Interviewer: The target is extracellular giant hemoglobin major globin subunit A2, from Sedentaria: MKSLIVFACLVAYAAADCTSLNRLLVKRQWAEAYGEGTNRELLGNRIWEDLFANMPDARGLFSRVNGNDIDSSEFQAHSLRVLGGLDMCVASLDDVPVLNALLARLNSQHDSRGIPAAGYPAFVASAISAVRATVGARSFDNDAWNSCMNQIVSGISG

The starting minibinder is: MTFKEALKGIREAAEEWFAGLYRILAEFKAAAGKNFPKYLKMFDEADDEVDRKFDALIRKYNNQ

Folding the sequences together gives this model.
Amino acid sequence: MKSLIVFACLVAYAAADCTSLNRLLVKRQWAEAYGEGTNRELLGNRIWEDLFANMPDARGLFSRVNGNDIDSSEFQAHSLRVLGGLDMCVASLDDVPVLNALLARLNSQHDSRGIPAAGYPAFVASAISAVRATVGARSFDNDAWNSCMNQIVSGISG
Amino acid sequence: MTFKEALKGIREAAEEWFAGLYRILAEFKAAAGKNFPKYLKMFDEADDEVDRKFDALIRKYNNQ
């Protein structure tokens, strides 16, 4: 009974795979939303606004970069730094050895910061929401994004 | 330095950093993900450089 229930749960989760097609779609939609120049600042602002609306206590984790003022020069520099790290992961979705190395690097960088385990999937959920808002809900592929972002969340989490 | 000038400087420094990261990433992908310690160091050096540029711009703005 116990083994069958666990097996059924694992089979159900395995059906939501980050396939080669899903990786390409995610990379394409990310590139559209990430853009160039001020589009990257806009995307970042959408992410942080969503995160702080859904997880208000998370704002305290950003006091060193002036998290109380998202428009400040300190926070905007931080935002672009975070987006660059995420962009490297998305750009590497099709290259698993490279992606795993980048995720291990990100985990090491954040391990000492005291971020709650729930913080990583919350940030990624806000990033997904921000991309959806930028590229439009009609063209956004929820299954592709959720399946491929689970890989990124798994690799970063502690 | 004005607030708008500080943000423009930050954006420009970030663009140089992004371009640098993509060059490092292309080399790492060409190495089939091998030699991670080498590429980790290159990524860390690029990050440290942009962080120094950000700090300089922010300090210049804050000192008016």

All structures and outcomes here are computed predictions, untested by experiment.

What happens with the binder mutations F3->L and K29->L?

Designer: The design scores far below the start, which remains our template. At opposite ends of helix 1, F3 rests against target S72 and S73, while K29 hydrogen-bonds to the target's A91 backbone. The variant has no reliable placement, so contacts cannot assign blame.

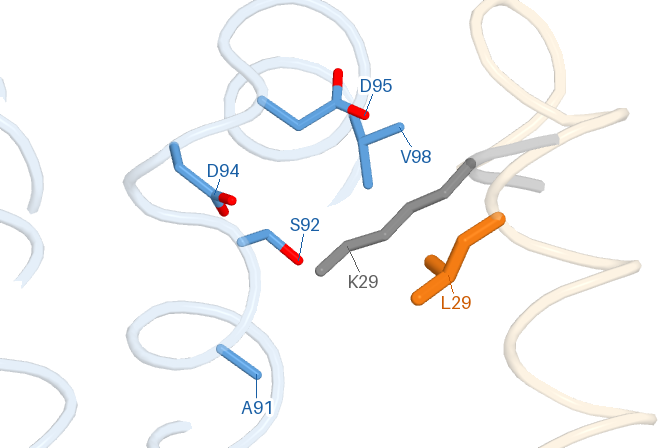
K29->L is overlaid on the earlier pose near target A91 and D95, with the old side chain gray, the new orange and target residues blue. Each close-up shows one of several predicted models, with close polar atoms joined by dashes; a bond that most other predictions lack is treated as absent in the text.

Interviewer: What about R11->L, E15->R and K29->R?

Designer: Predicted binding is much worse, and the pose is again uncertain. Leucine cannot keep R11's salt bridge to target E41, and R15 might repel target R40, but neither effect is isolated.

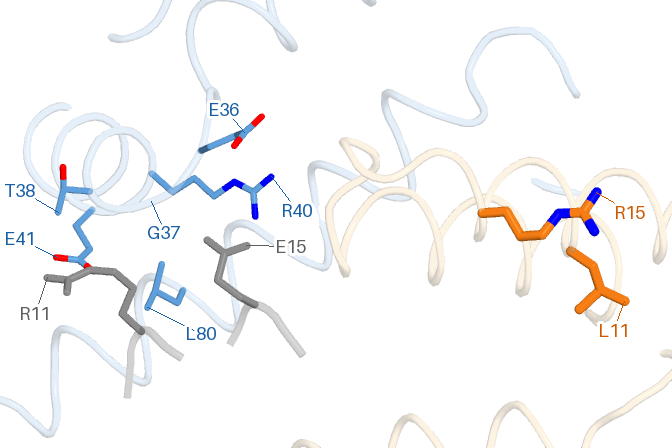
R11->L and E15->R are overlaid on the earlier pose near target G37, R40 and E41.

Interviewer: And L7->M, W17->Y and A32->S?

Designer: This design outperforms in silico and becomes the template. M7 still meets target S73 and Q76, Y17 keeps target R81 but loses G84, and loop residue 32 still grazes target P97. Binder K29 gains a salt bridge to target D94, which may help, though no single mutation earns the credit.

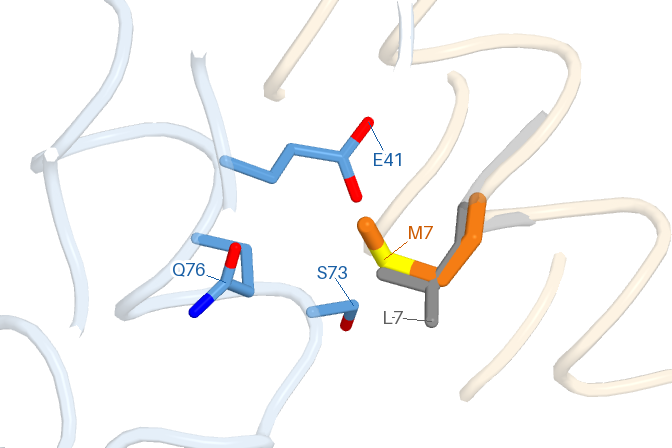
L7->M is shown beside target E41, S73 and Q76.

Interviewer: How do L21->Q, F28->M and F36->A fare?

Designer: They score about level, so the template stays. Q21 retains target M88, M28 retains target V98, and contact with target A101 fades. That patch seems to tolerate less aromatic bulk.

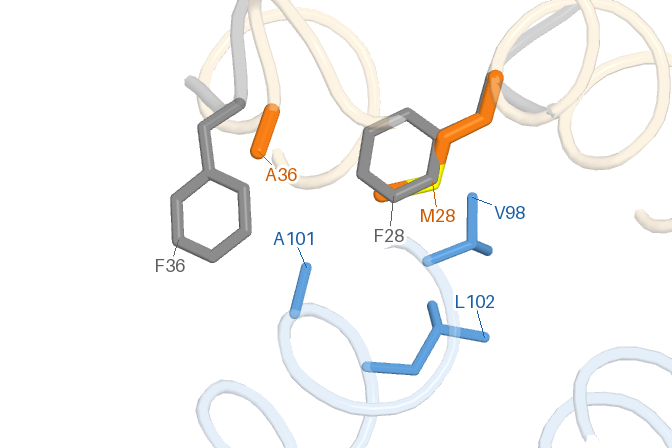
F28->M and F36->A appear with target V98, A101 and L102.

Interviewer: What do F18->W and K29->T do?

Designer: Their predicted effect is negative. W18 adds a hydrogen bond to the target's L80 backbone, but the short T29 loses the links to target A91 and D94, possibly outweighing that gain.

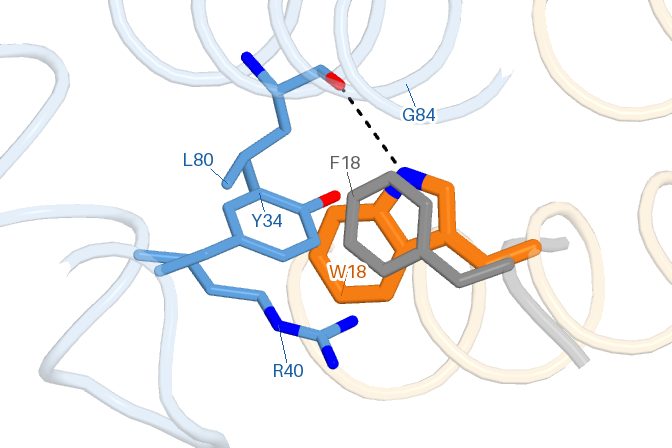
F18->W is shown among target R40, L80 and G84.

Interviewer: And K29->E, F43->V and I58->L?

Designer: The design underperforms badly in silico, without a dependable pose. Glutamate may repel target D94 and D95. On helix 2, valine probably cannot fill F43's place against target M88, L102 and R105.

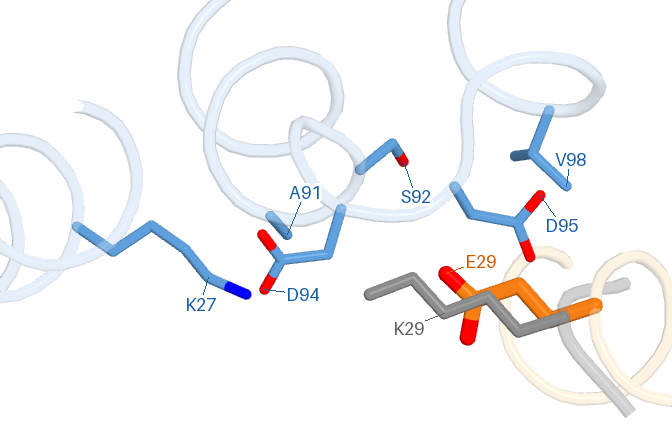
K29->E appears near target K27, D94 and D95.

Interviewer: What about D44->V and F54->W, both on helix 2?

Designer: They are predicted to diminish binding sharply. W54 reaches target R81 as well as A77, but V44 forfeits the salt bridge to target R105. Extra packing may be a poor trade for that charge pair.

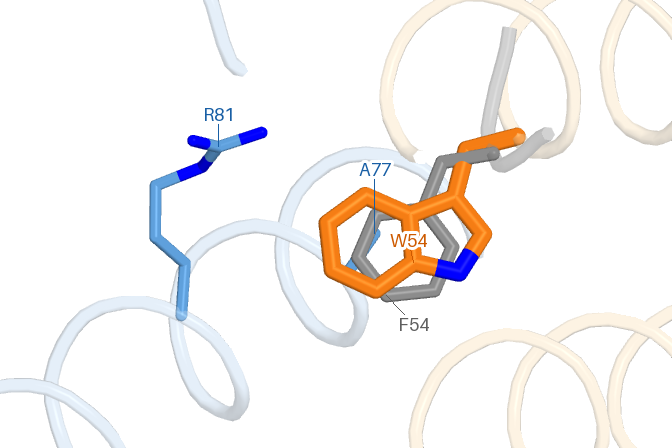
F54->W is shown with target A77 and R81.

Interviewer: How about K29->H with V50->N?

Designer: That scores below the template. H29 hydrogen-bonds to target S92 and D95, and N50 to target R81. These apparently fail to replace lysine's bond to target A91 and salt bridge to D94, perhaps because histidine is shorter and mostly neutral.

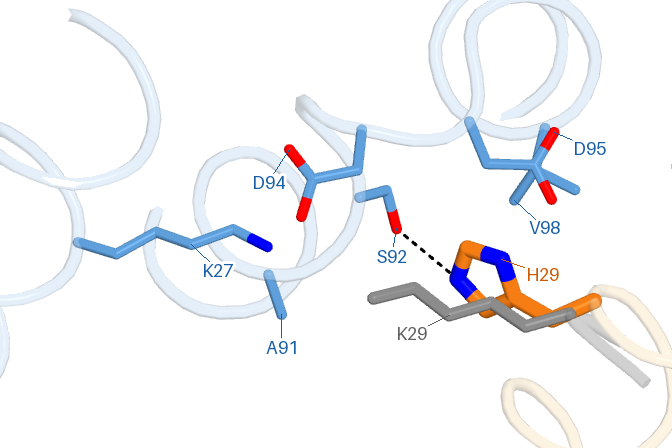
K29->H appears beside target S92, D94 and D95.

Interviewer: And F28->Y, F43->R and V50->G?

Designer: The design is predicted to bind worse. R43 gives up target M88 and L102 and puts positive charge beside target R105. Y28 also loses target V98, and glycine may loosen helix 2.

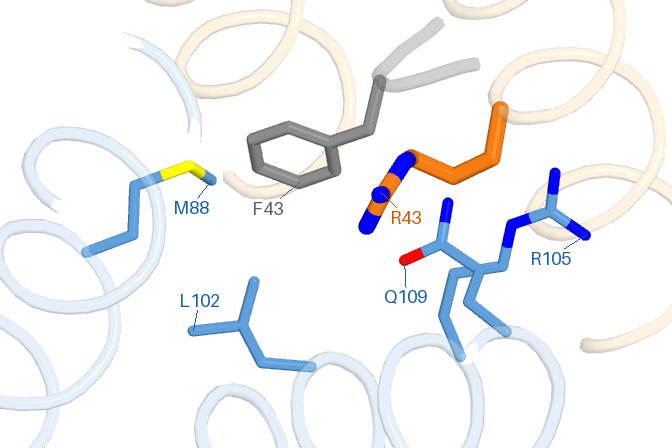
F43->R is shown with target M88, L102 and R105.

Interviewer: What comes of Y17->W and F18->L?

Designer: They are predicted to boost binding, and both enter the template. Midway along helix 1, the restored tryptophan covers target G84 as well as R81, and glycine's missing side chain plausibly leaves room for the broad ring. Residue 18 trades target R40, L80 and G84 for Y34. The gain belongs to the pair.

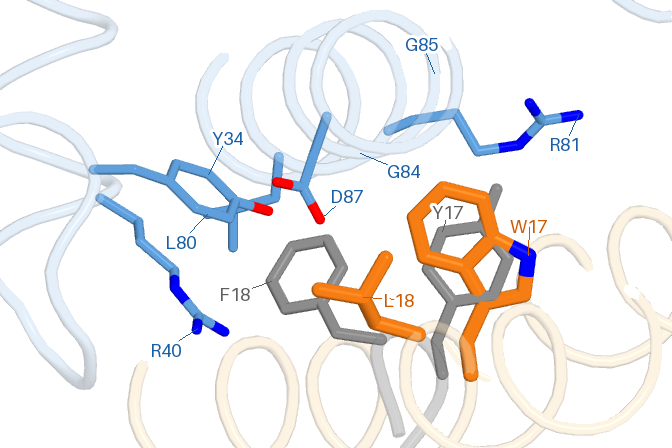
Y17->W and F18->L appear among target Y34, R81 and G84.

Interviewer: What if that template takes W17->Y and F28->M?

Designer: Predicted binding is essentially unchanged, and neither is kept. Y17 holds target R81 without G84, and M28 holds target V98 without A101. This cautions against crediting tryptophan alone for the previous gain.

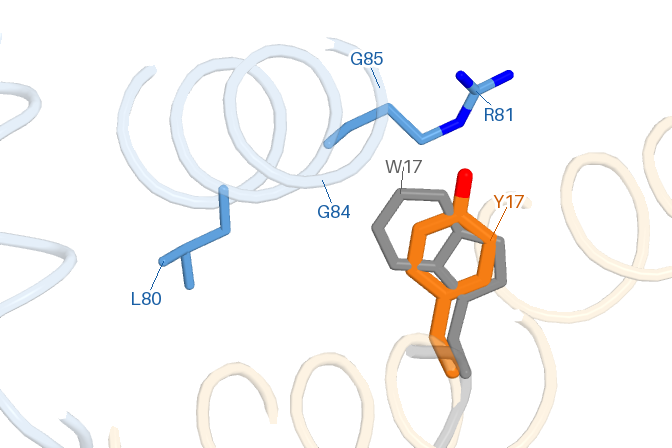
W17->Y is shown beside target R81 and G84.

Interviewer: And Y22->R with R23->K?

Designer: The predicted effect is about neutral, so the template stands. On helix 1, residue 22 swaps its packing and its hydrogen bond to target D87 for a salt bridge to that aspartate, possibly offset by repulsion from target R40. Residue 23 makes no lasting contact either way.

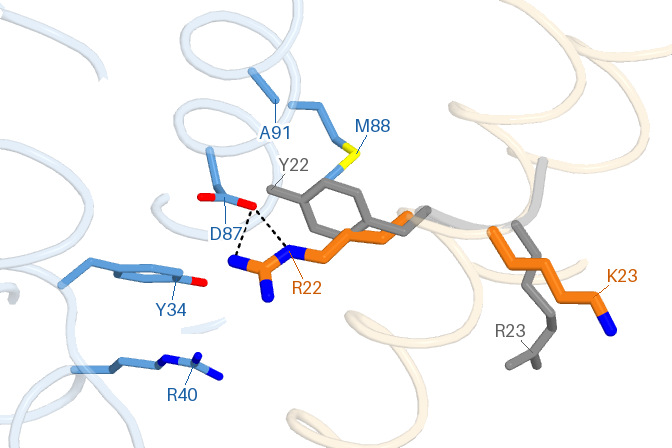
Y22->R and R23->K appear with target R40, D87 and M88.

Interviewer: How do R11->P and N62->Q compare?

Designer: They score far below the template. Near the binder's end, Q62 preserves the hydrogen bond to target E74. P11 loses the salt bridge to target E41 and, lacking a backbone amide hydrogen, probably disturbs helix 1.

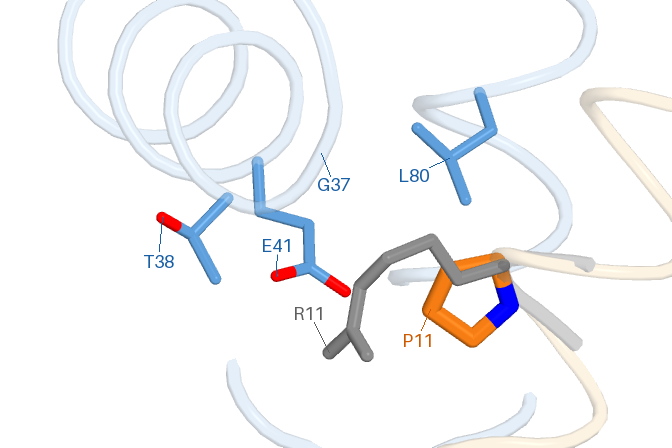
R11->P is shown near target E41 and L80.

Interviewer: What about W17->Q and D47->Y?

Designer: The predicted effect is strongly negative. Q17 lets go of target R81 and G84. On helix 2, Y47 lies against target R81, M88 and R105 but sacrifices the salt bridges to both arginines. Either loss could matter.

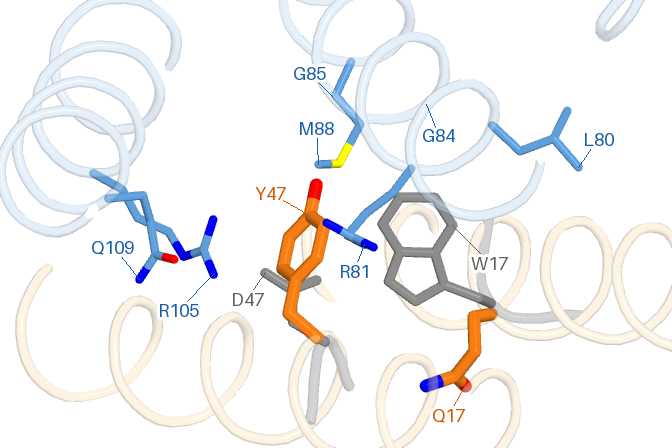
W17->Q and D47->Y appear among target R81, G84 and R105.

Interviewer: And M7->N, K29->H and F54->V?

Designer: This design is predicted to bind far worse. N7 hydrogen-bonds to target S73 but leaves Q76, H29 again lacks the bridge to target D94, and the smaller V54 only skims target A77. These losses may add up.

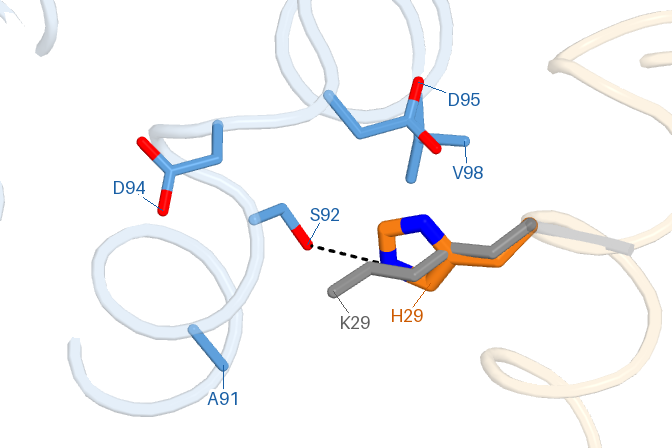
K29->H is shown with target A91, S92, D94 and D95.

Interviewer: What happens with L18->Y, F43->W and F54->D?

Designer: The design underperforms by a wide margin in silico. All three keep their packing partners, so the contacts explain little. W43 does lose a backbone hydrogen bond to target R105, and charged D54 may be ill-suited to the target's nonpolar A77.

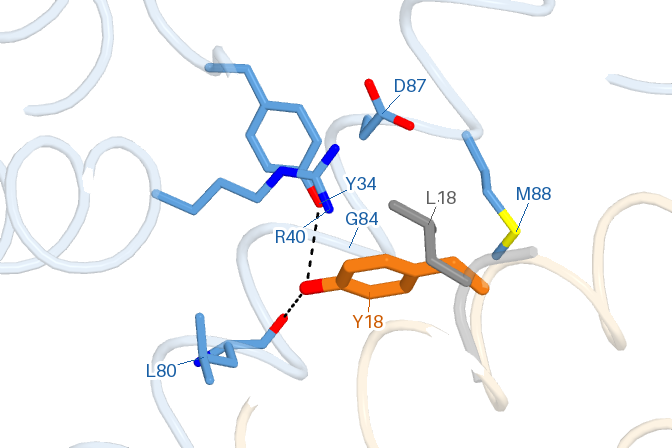
L18->Y appears near target Y34, R40 and L80.

Interviewer: Which design is best overall?

Designer: The template carrying L7->M, F18->L and A32->S, with W17 restored, which scores far above the start: MTFKEAMKGIREAAEEWLAGLYRILAEFKAASGKNFPKYLKMFDEADDEVDRKFDALIRKYNNQ

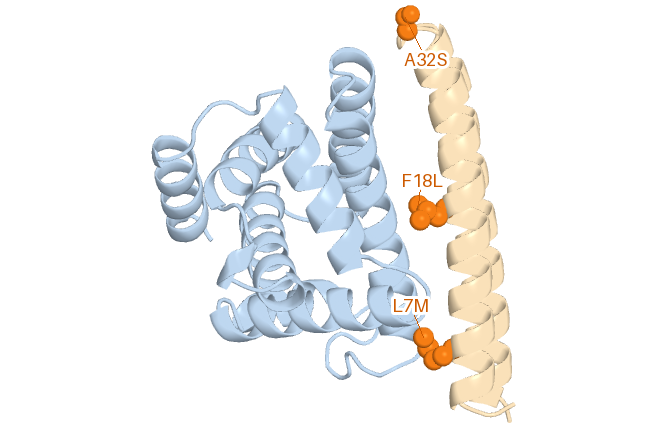
The whole complex shows the target in pale blue and the binder in pale orange, with side chains that differ from the start as orange spheres.

Interviewer: What does this target want from a binder?

Designer: The predictions favor complementary charges around a nonpolar core, though the mutations come in groups, so each preference is an inference. Binder R11 pairs with target E41, binder K29 with target D94, and binder D44, D47 and D51 with the target's R81 and R105 patch.

They also favor an aromatic at binder position 17 against target R81, leucine at 18 beside target Y34, and phenylalanines at 43 and 54 over target M88, L102 and A77. Binder positions 21, 22, 23, 28 and 36 appear more forgiving. They argue against trading salt bridges for bulk or neutral hydrogen bonds, placing an acid at 29 or a base at 43, shrinking F43 or F54, and putting proline or glycine inside the helices.